# Shaping an antibody against a bacterial pantothenate kinase

The target is a bacterial pantothenate kinase, the enzyme that begins coenzyme A synthesis. Its site is a patch of helices and loops mixing hydrophobic, polar and acidic side chains. The binder is an antibody Fv.

Target sequence: MVLPVSHKNEIDSIALGAKQLYDLKESALIVSTGTGTACVHFDGKNGNHLGGIAVGGGMLCGLGNLLFNNGDALEIDEFAEKGDKSKIDFLIGDVVNKIGNLSPEITAANFGKAVNSESATMENVAASLCNMIGEVIGTIAYLNAFLLGVDKVYFIGRTALLKNVRGGINERLQLAGIKGQYAENCEYANALGCIEN

Starting design: VH: EVQLQQSGAELVKPGASVKLSCTASGFTITHYYIHWVKQRPEQGLEWIGRINAFLGNTKYDPKFQGKATITADTSSNAAYLQLSSLTSEDTAVYFCARERFYRLYWGQGTLVTVSS VL: DIVLTQSPASLAVSLGQRATISCRASESLRYLADNLLHWYQQKPGQPPKLLIYRASNLESGIPTRFSGSGSRTDFTLTINPVEADDVATYYCQQSLSVPYAFGGGTKLEIK

Residues are numbered sequentially along each chain, without an antibody numbering scheme. All structures and binding effects here are computed rather than measured, so they may be mistaken.

Initially, the heavy chain faces mainly target Leu67 to Phe79 and the light chain mainly target Ser119 to Glu123. Each design is compared with the parent sequence, meaning the best one so far.

## The heavy-chain loops around target Glu75

What is the call on heavy-chain Phe101Asn with light-chain Tyr100Leu: keep, cut or indifferent?

Prediction: cut; binding worsens sharply. In the parent, heavy-chain Phe101 of CDR-H3 rests against target Phe68, Asn70, Glu75 and Phe79, while light-chain Tyr100 of CDR-L3 only grazes target Asn69. The new design cannot be placed reliably on the target. A small polar amide is probably a poor substitute for a ring lying against two phenylalanines, though the paired mutations leave the cause uncertain.

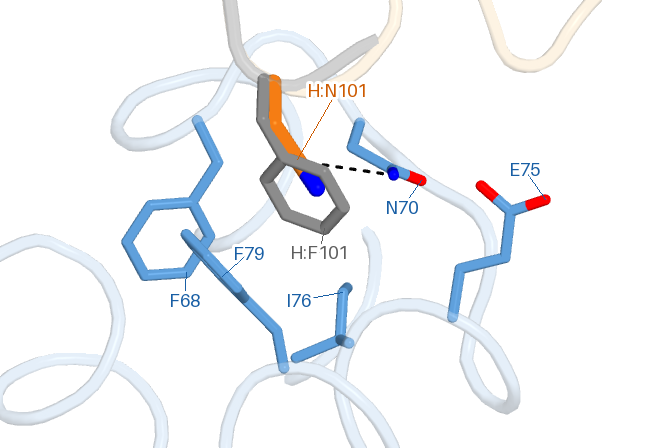
Heavy-chain Phe101Asn near target Phe68, Glu75 and Phe79, with the old side chain gray, the new one orange and target residues blue. Each close-up shows one of several predicted models, with close polar atoms joined by dashes; some don't hold up in repeat predictions, and the text doesn't count them.

With heavy-chain Arg100Tyr, would the binder hold the target more firmly?

Prediction: yes, more firmly. This CDR-H3 position gives up a salt bridge to target Glu75 and lays a tyrosine against that residue instead. Heavy-chain Tyr32 also gains contact with target Asp72, and heavy-chain Phe101 with target Ile76. Heavy-chain Arg98 already pairs with Glu75 in the parent, so a second charge may be worth less than closer packing. This design becomes the parent sequence.

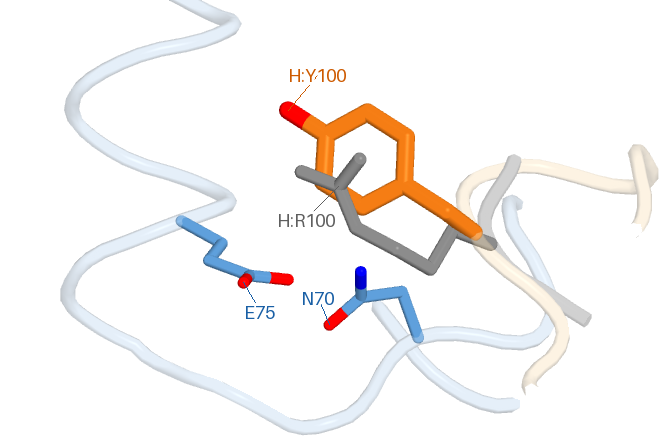
Heavy-chain Arg100Tyr beside target Asn70 and Glu75.

Does heavy-chain His31Lys with light-chain Asn57Ile retain, exceed or fall short of the parent's binding?

Prediction: it exceeds it. In CDR-H1, heavy-chain His31 touches target Gly71 and Asp72 and shares a backbone hydrogen bond with Gly71. Lysine loses the Gly71 contacts but forms a salt bridge with Asp72. Elsewhere, the bridge from heavy-chain Arg98 to target Glu75 disappears, as does heavy-chain Tyr32's contact with Asp72. Light-chain position 57, in CDR-L2, has no lasting target contact before or after. The new charge pair is a plausible contributor, but neither mutation is isolated here. Both carry forward.

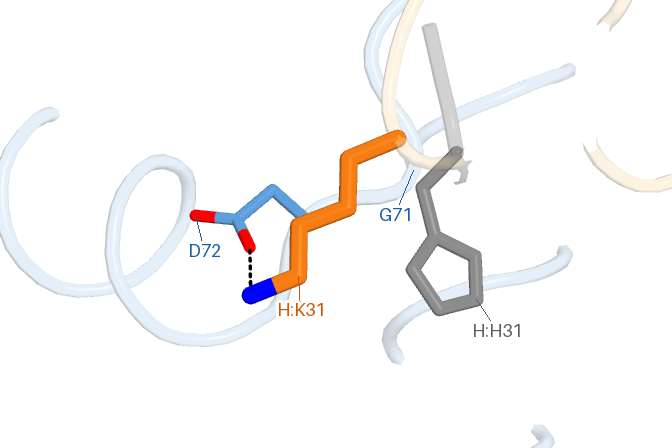
Heavy-chain His31Lys beside target Gly71 and Asp72.

Would leaving heavy-chain Phe101Leu off the panel mean missing a better binder?

Prediction: no; binding declines steeply. The parent's ring contacts target Phe68, Asn70, Glu75, Ile76 and Phe79, whereas the leucine design finds no dependable binding position. This single mutation suggests that hydrophobicity alone is insufficient, and that the patch needs the breadth and flatness of a ring. Phenylalanine stays.

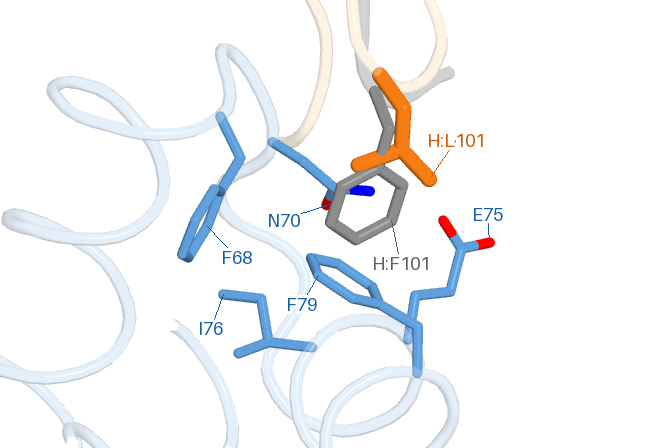
Heavy-chain Phe101Leu among target Phe68, Ile76 and Phe79.

Would you expect heavy-chain Tyr32Ser and Tyr33Gln to help the binder engage the target?

Prediction: no, engagement seems unaffected. In CDR-H1, Ser32 loses the tyrosine's packing and hydrogen bond with target Glu75, while Gln33 keeps contact with target Asn69 and adds an amide hydrogen bond. Heavy-chain Lys31 loses its salt bridge, but heavy-chain Phe54 and Leu55 reach target Asn65. Gains and losses may cancel, and the parent is unchanged.

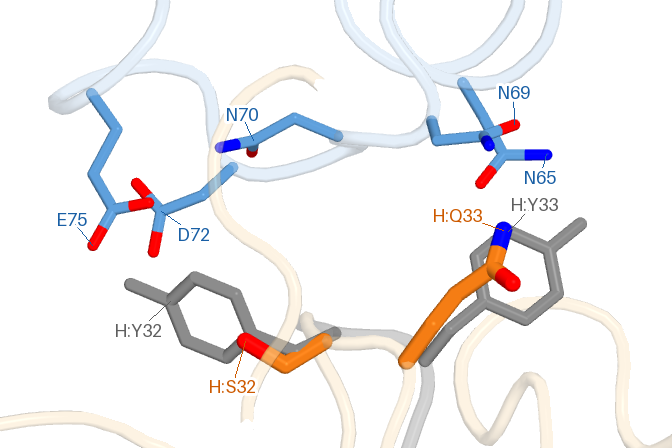
Heavy-chain Tyr32Ser and Tyr33Gln near target Asn69, Asp72 and Glu75.

## Target Met122 and the surrounding interface

Keep, cut or indifferent: what about heavy-chain Tyr32His with Tyr102His?

Prediction: keep; binding improves. Heavy-chain His32 preserves the hydrogen bond to target Glu75 and shifts its packing to target Asp72, acidic neighbours that suit a hydrogen-bond donor. In CDR-H3, Tyr102 touches target Leu67, Phe68, Asn69 and Met122 and bonds to Leu67's backbone, but His102 retains only Met122.

Heavy-chain Arg98 regains its bridge to Glu75 and light-chain Leu32 meets target Ala120, while heavy-chain Lys31 loses its bridge to Asp72. The contacts do not clearly explain the gain, and neither histidine can take sole credit. Both join the parent sequence.

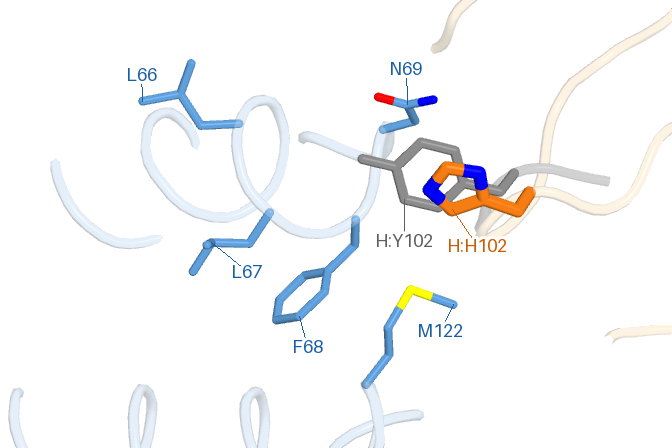
Heavy-chain Tyr102His near target Leu67, Phe68, Asn69 and Met122.

Would the binder grip more firmly with heavy-chain Tyr100Met and light-chain Arg54Gln?

Prediction: no, less firmly. Heavy-chain Met100 still lies against target Glu75. In CDR-L2, light-chain Gln54 still touches target Met122 but, being neutral, cannot keep arginine's salt bridge to target Glu123. Light-chain Leu32 also leaves target Ala120. The missing charge pair is a likely cost, although losing the tyrosine ring could matter too. Neither mutation is kept.

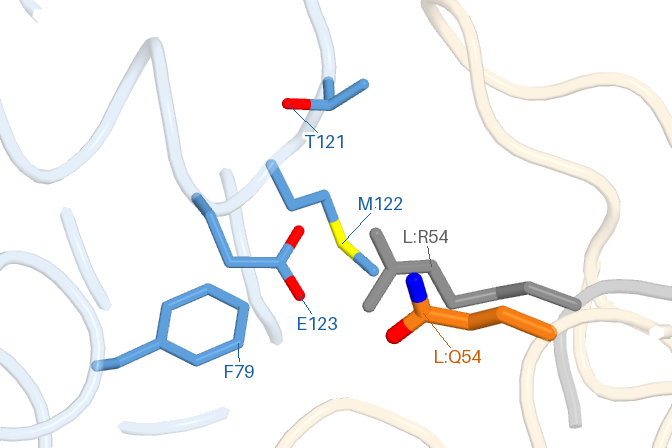
Light-chain Arg54Gln beside target Met122 and Glu123.

Does heavy-chain Leu55Tyr with His102Phe match, beat or trail the parent?

Prediction: it roughly matches it. Heavy-chain Phe102 extends beyond target Met122 to Leu67, Phe68 and Asn69, a partly hydrophobic surface suited to its ring. In CDR-H2, however, Tyr55 only brushes target Asn65, where leucine sits closely, and light-chain Leu32 loses target Ala120. The broader contact brings no net predicted benefit, so the parent stands.

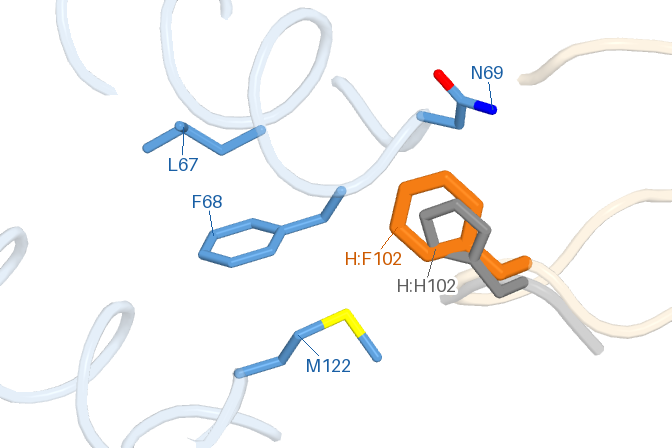
Heavy-chain His102Phe near target Leu67, Phe68, Asn69 and Met122.

If heavy-chain Phe101Met with light-chain Arg54Ile were skipped, would a better binder be missed?

Prediction: no; binding falls a long way. Heavy-chain Met101 keeps the ring's neighbours except target Glu75. Light-chain Ile54 stays against target Met122 but forfeits the bridge to target Glu123. Either could be responsible. The result fits the earlier ones at both positions, suggesting that a flexible chain cannot replace the ring, nor a neutral residue the charge. Both mutations are discarded.

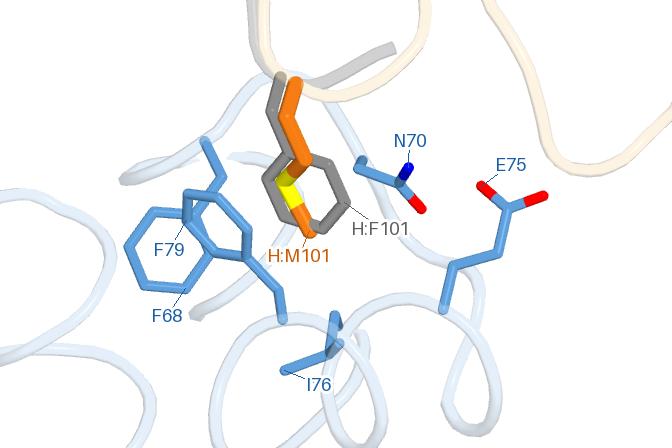
Heavy-chain Phe101Met among target Phe68, Glu75, Ile76 and Phe79.

Should heavy-chain Phe54Ala with His102Phe help engagement?

Prediction: no, it seems little changed. Heavy-chain position 54, in CDR-H2, has no consistent target contact with either side chain. Phe102 again adds target Leu67, Phe68 and Asn69, while light-chain Leu32 and Asp34 lose packing against target Ala120 and Thr121, respectively. With a second partner mutation giving the same result, extra contact at position 102 appears to offer little. The parent remains.

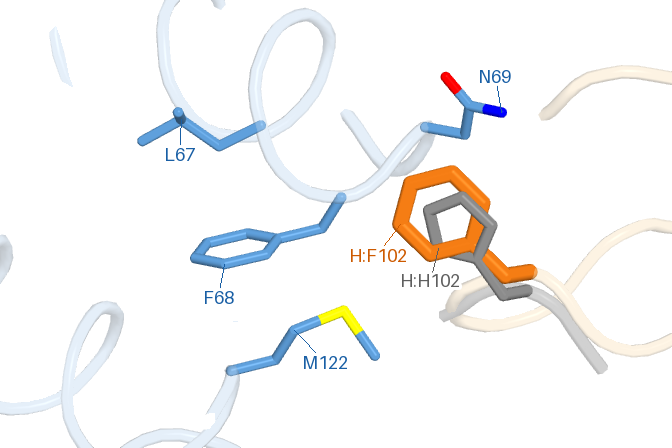
Heavy-chain His102Phe facing target Leu67 to Asn69 and Met122.

## The flanking loops of both chains

What is the verdict on heavy-chain Leu55Val with light-chain Asp34Ile: keep, cut or indifferent?

Prediction: cut; binding is much weaker. In the parent, heavy-chain Leu55 touches target Asn65, and light-chain Asp34 of CDR-L1 sits against target Thr121 and hydrogen-bonds to Met122's backbone. No trustworthy bound arrangement emerges for the mutant. Isoleucine's side chain cannot hydrogen-bond, and position 55 has already tolerated tyrosine, so suspicion falls on the loss of aspartate. Valine's role is not separately tested.

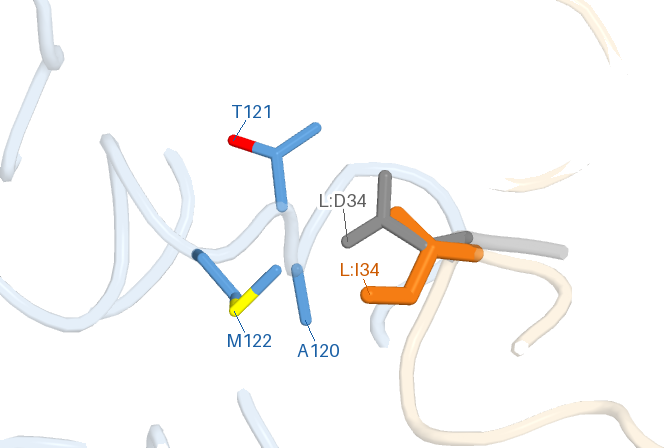
Light-chain Asp34Ile near target Ala120, Thr121 and Met122.

Given light-chain Tyr31His, would the binder hold on more tightly?

Prediction: no, about as tightly as before. In CDR-L1, histidine preserves tyrosine's hydrogen bond to the backbone of target Leu67 but no longer reaches target Met122. That packing seems dispensable when a donor remains. The parent keeps tyrosine.

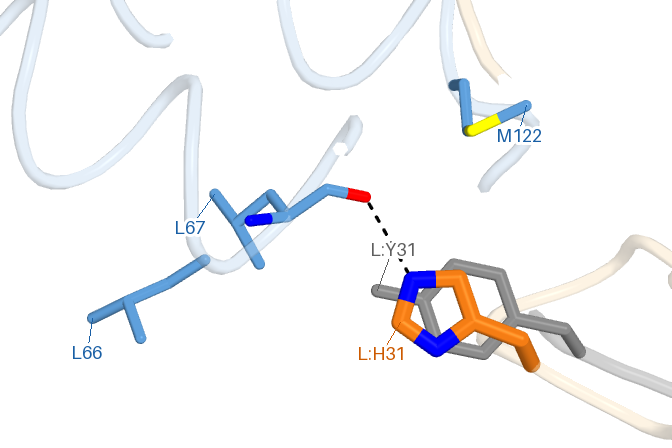
Light-chain Tyr31His near target Leu67 and Met122.

Does heavy-chain Thr28Ser retain, exceed or fall short of the parent's binding?

Prediction: it retains it. Neither residue at this CDR-H1 position contacts the target steadily, so removing a methyl group plausibly matters little. The bridge from heavy-chain Arg98 to target Glu75 disappears without evident cost. The mutation is not adopted.

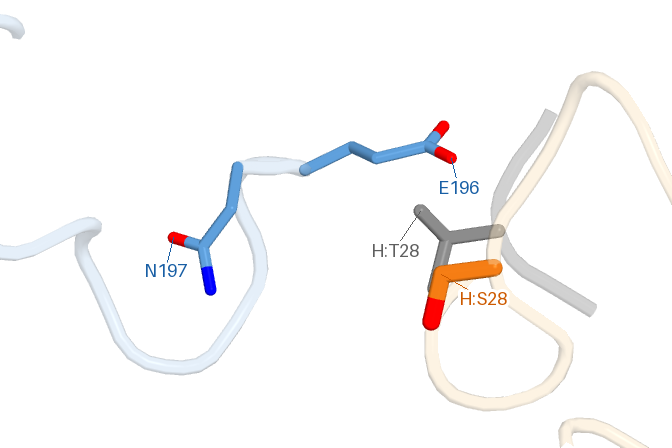
Heavy-chain Thr28Ser with target Glu196 and Asn197.

Would passing over heavy-chain Lys31His mean missing a better binder?

Prediction: no, it binds about the same. In this parent, heavy-chain Lys31 touches target Asp72 and Asn197 and hydrogen-bonds to the backbones of Cys194 and Ile195. Histidine instead contacts target Cys61, Gly71 and Asp72, restoring the backbone bond with Gly71. The two arrangements appear interchangeable here, which cautions against crediting lysine alone for the earlier gain. Lysine stays.

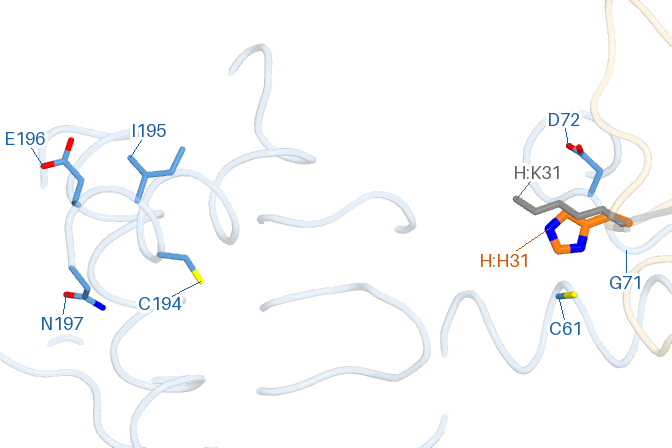
Heavy-chain Lys31His near target Gly71, Asp72, Cys194 and Ile195.

## What the target wants from a binder

The best design carries heavy-chain His31Lys, Tyr32His, Arg100Tyr and Tyr102His, plus light-chain Asn57Ile. It is predicted to bind far better than the starting design, with moderate confidence in the modelled interface.

Final design: VH: EVQLQQSGAELVKPGASVKLSCTASGFTITKHYIHWVKQRPEQGLEWIGRINAFLGNTKYDPKFQGKATITADTSSNAAYLQLSSLTSEDTAVYFCAREYFHRLYWGQGTLVTVSS VL: DIVLTQSPASLAVSLGQRATISCRASESLRYLADNLLHWYQQKPGQPPKLLIYRASILESGIPTRFSGSGSRTDFTLTINPVEADDVATYYCQQSLSVPYAFGGGTKLEIK

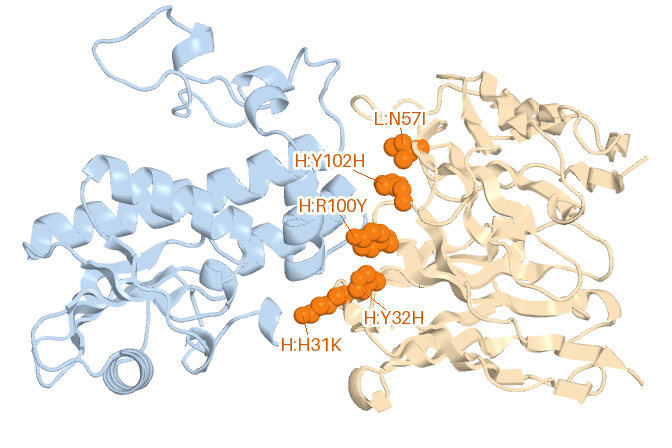
The final complex, with the target pale blue, the binder pale orange and side chains that differ from the start as orange spheres.

The predictions most clearly favor phenylalanine at heavy-chain position 101, against target Phe68, Ile76 and Phe79. Beside target Glu75, they prefer tyrosine to arginine at heavy-chain position 100. On evidence from paired mutations, they also favor light-chain Arg54 opposite target Glu123 and light-chain Asp34 as a hydrogen-bond partner for the backbone of target Met122.

Other positions allow more choice. Heavy-chain 31 accepts lysine or histidine, heavy-chain 102 histidine or phenylalanine, and light-chain 31 either of the two hydrogen-bonding rings tried. Histidine at heavy-chain 32 fits between target Asp72 and Glu75, though its own contribution is unresolved.

The predictions argue against replacing the ring at heavy-chain 101 with an aliphatic or small polar side chain, neutralizing light-chain 54 or making light-chain 34 hydrophobic. They also give no reason to assume that more contacts, or another salt bridge, will improve predicted binding.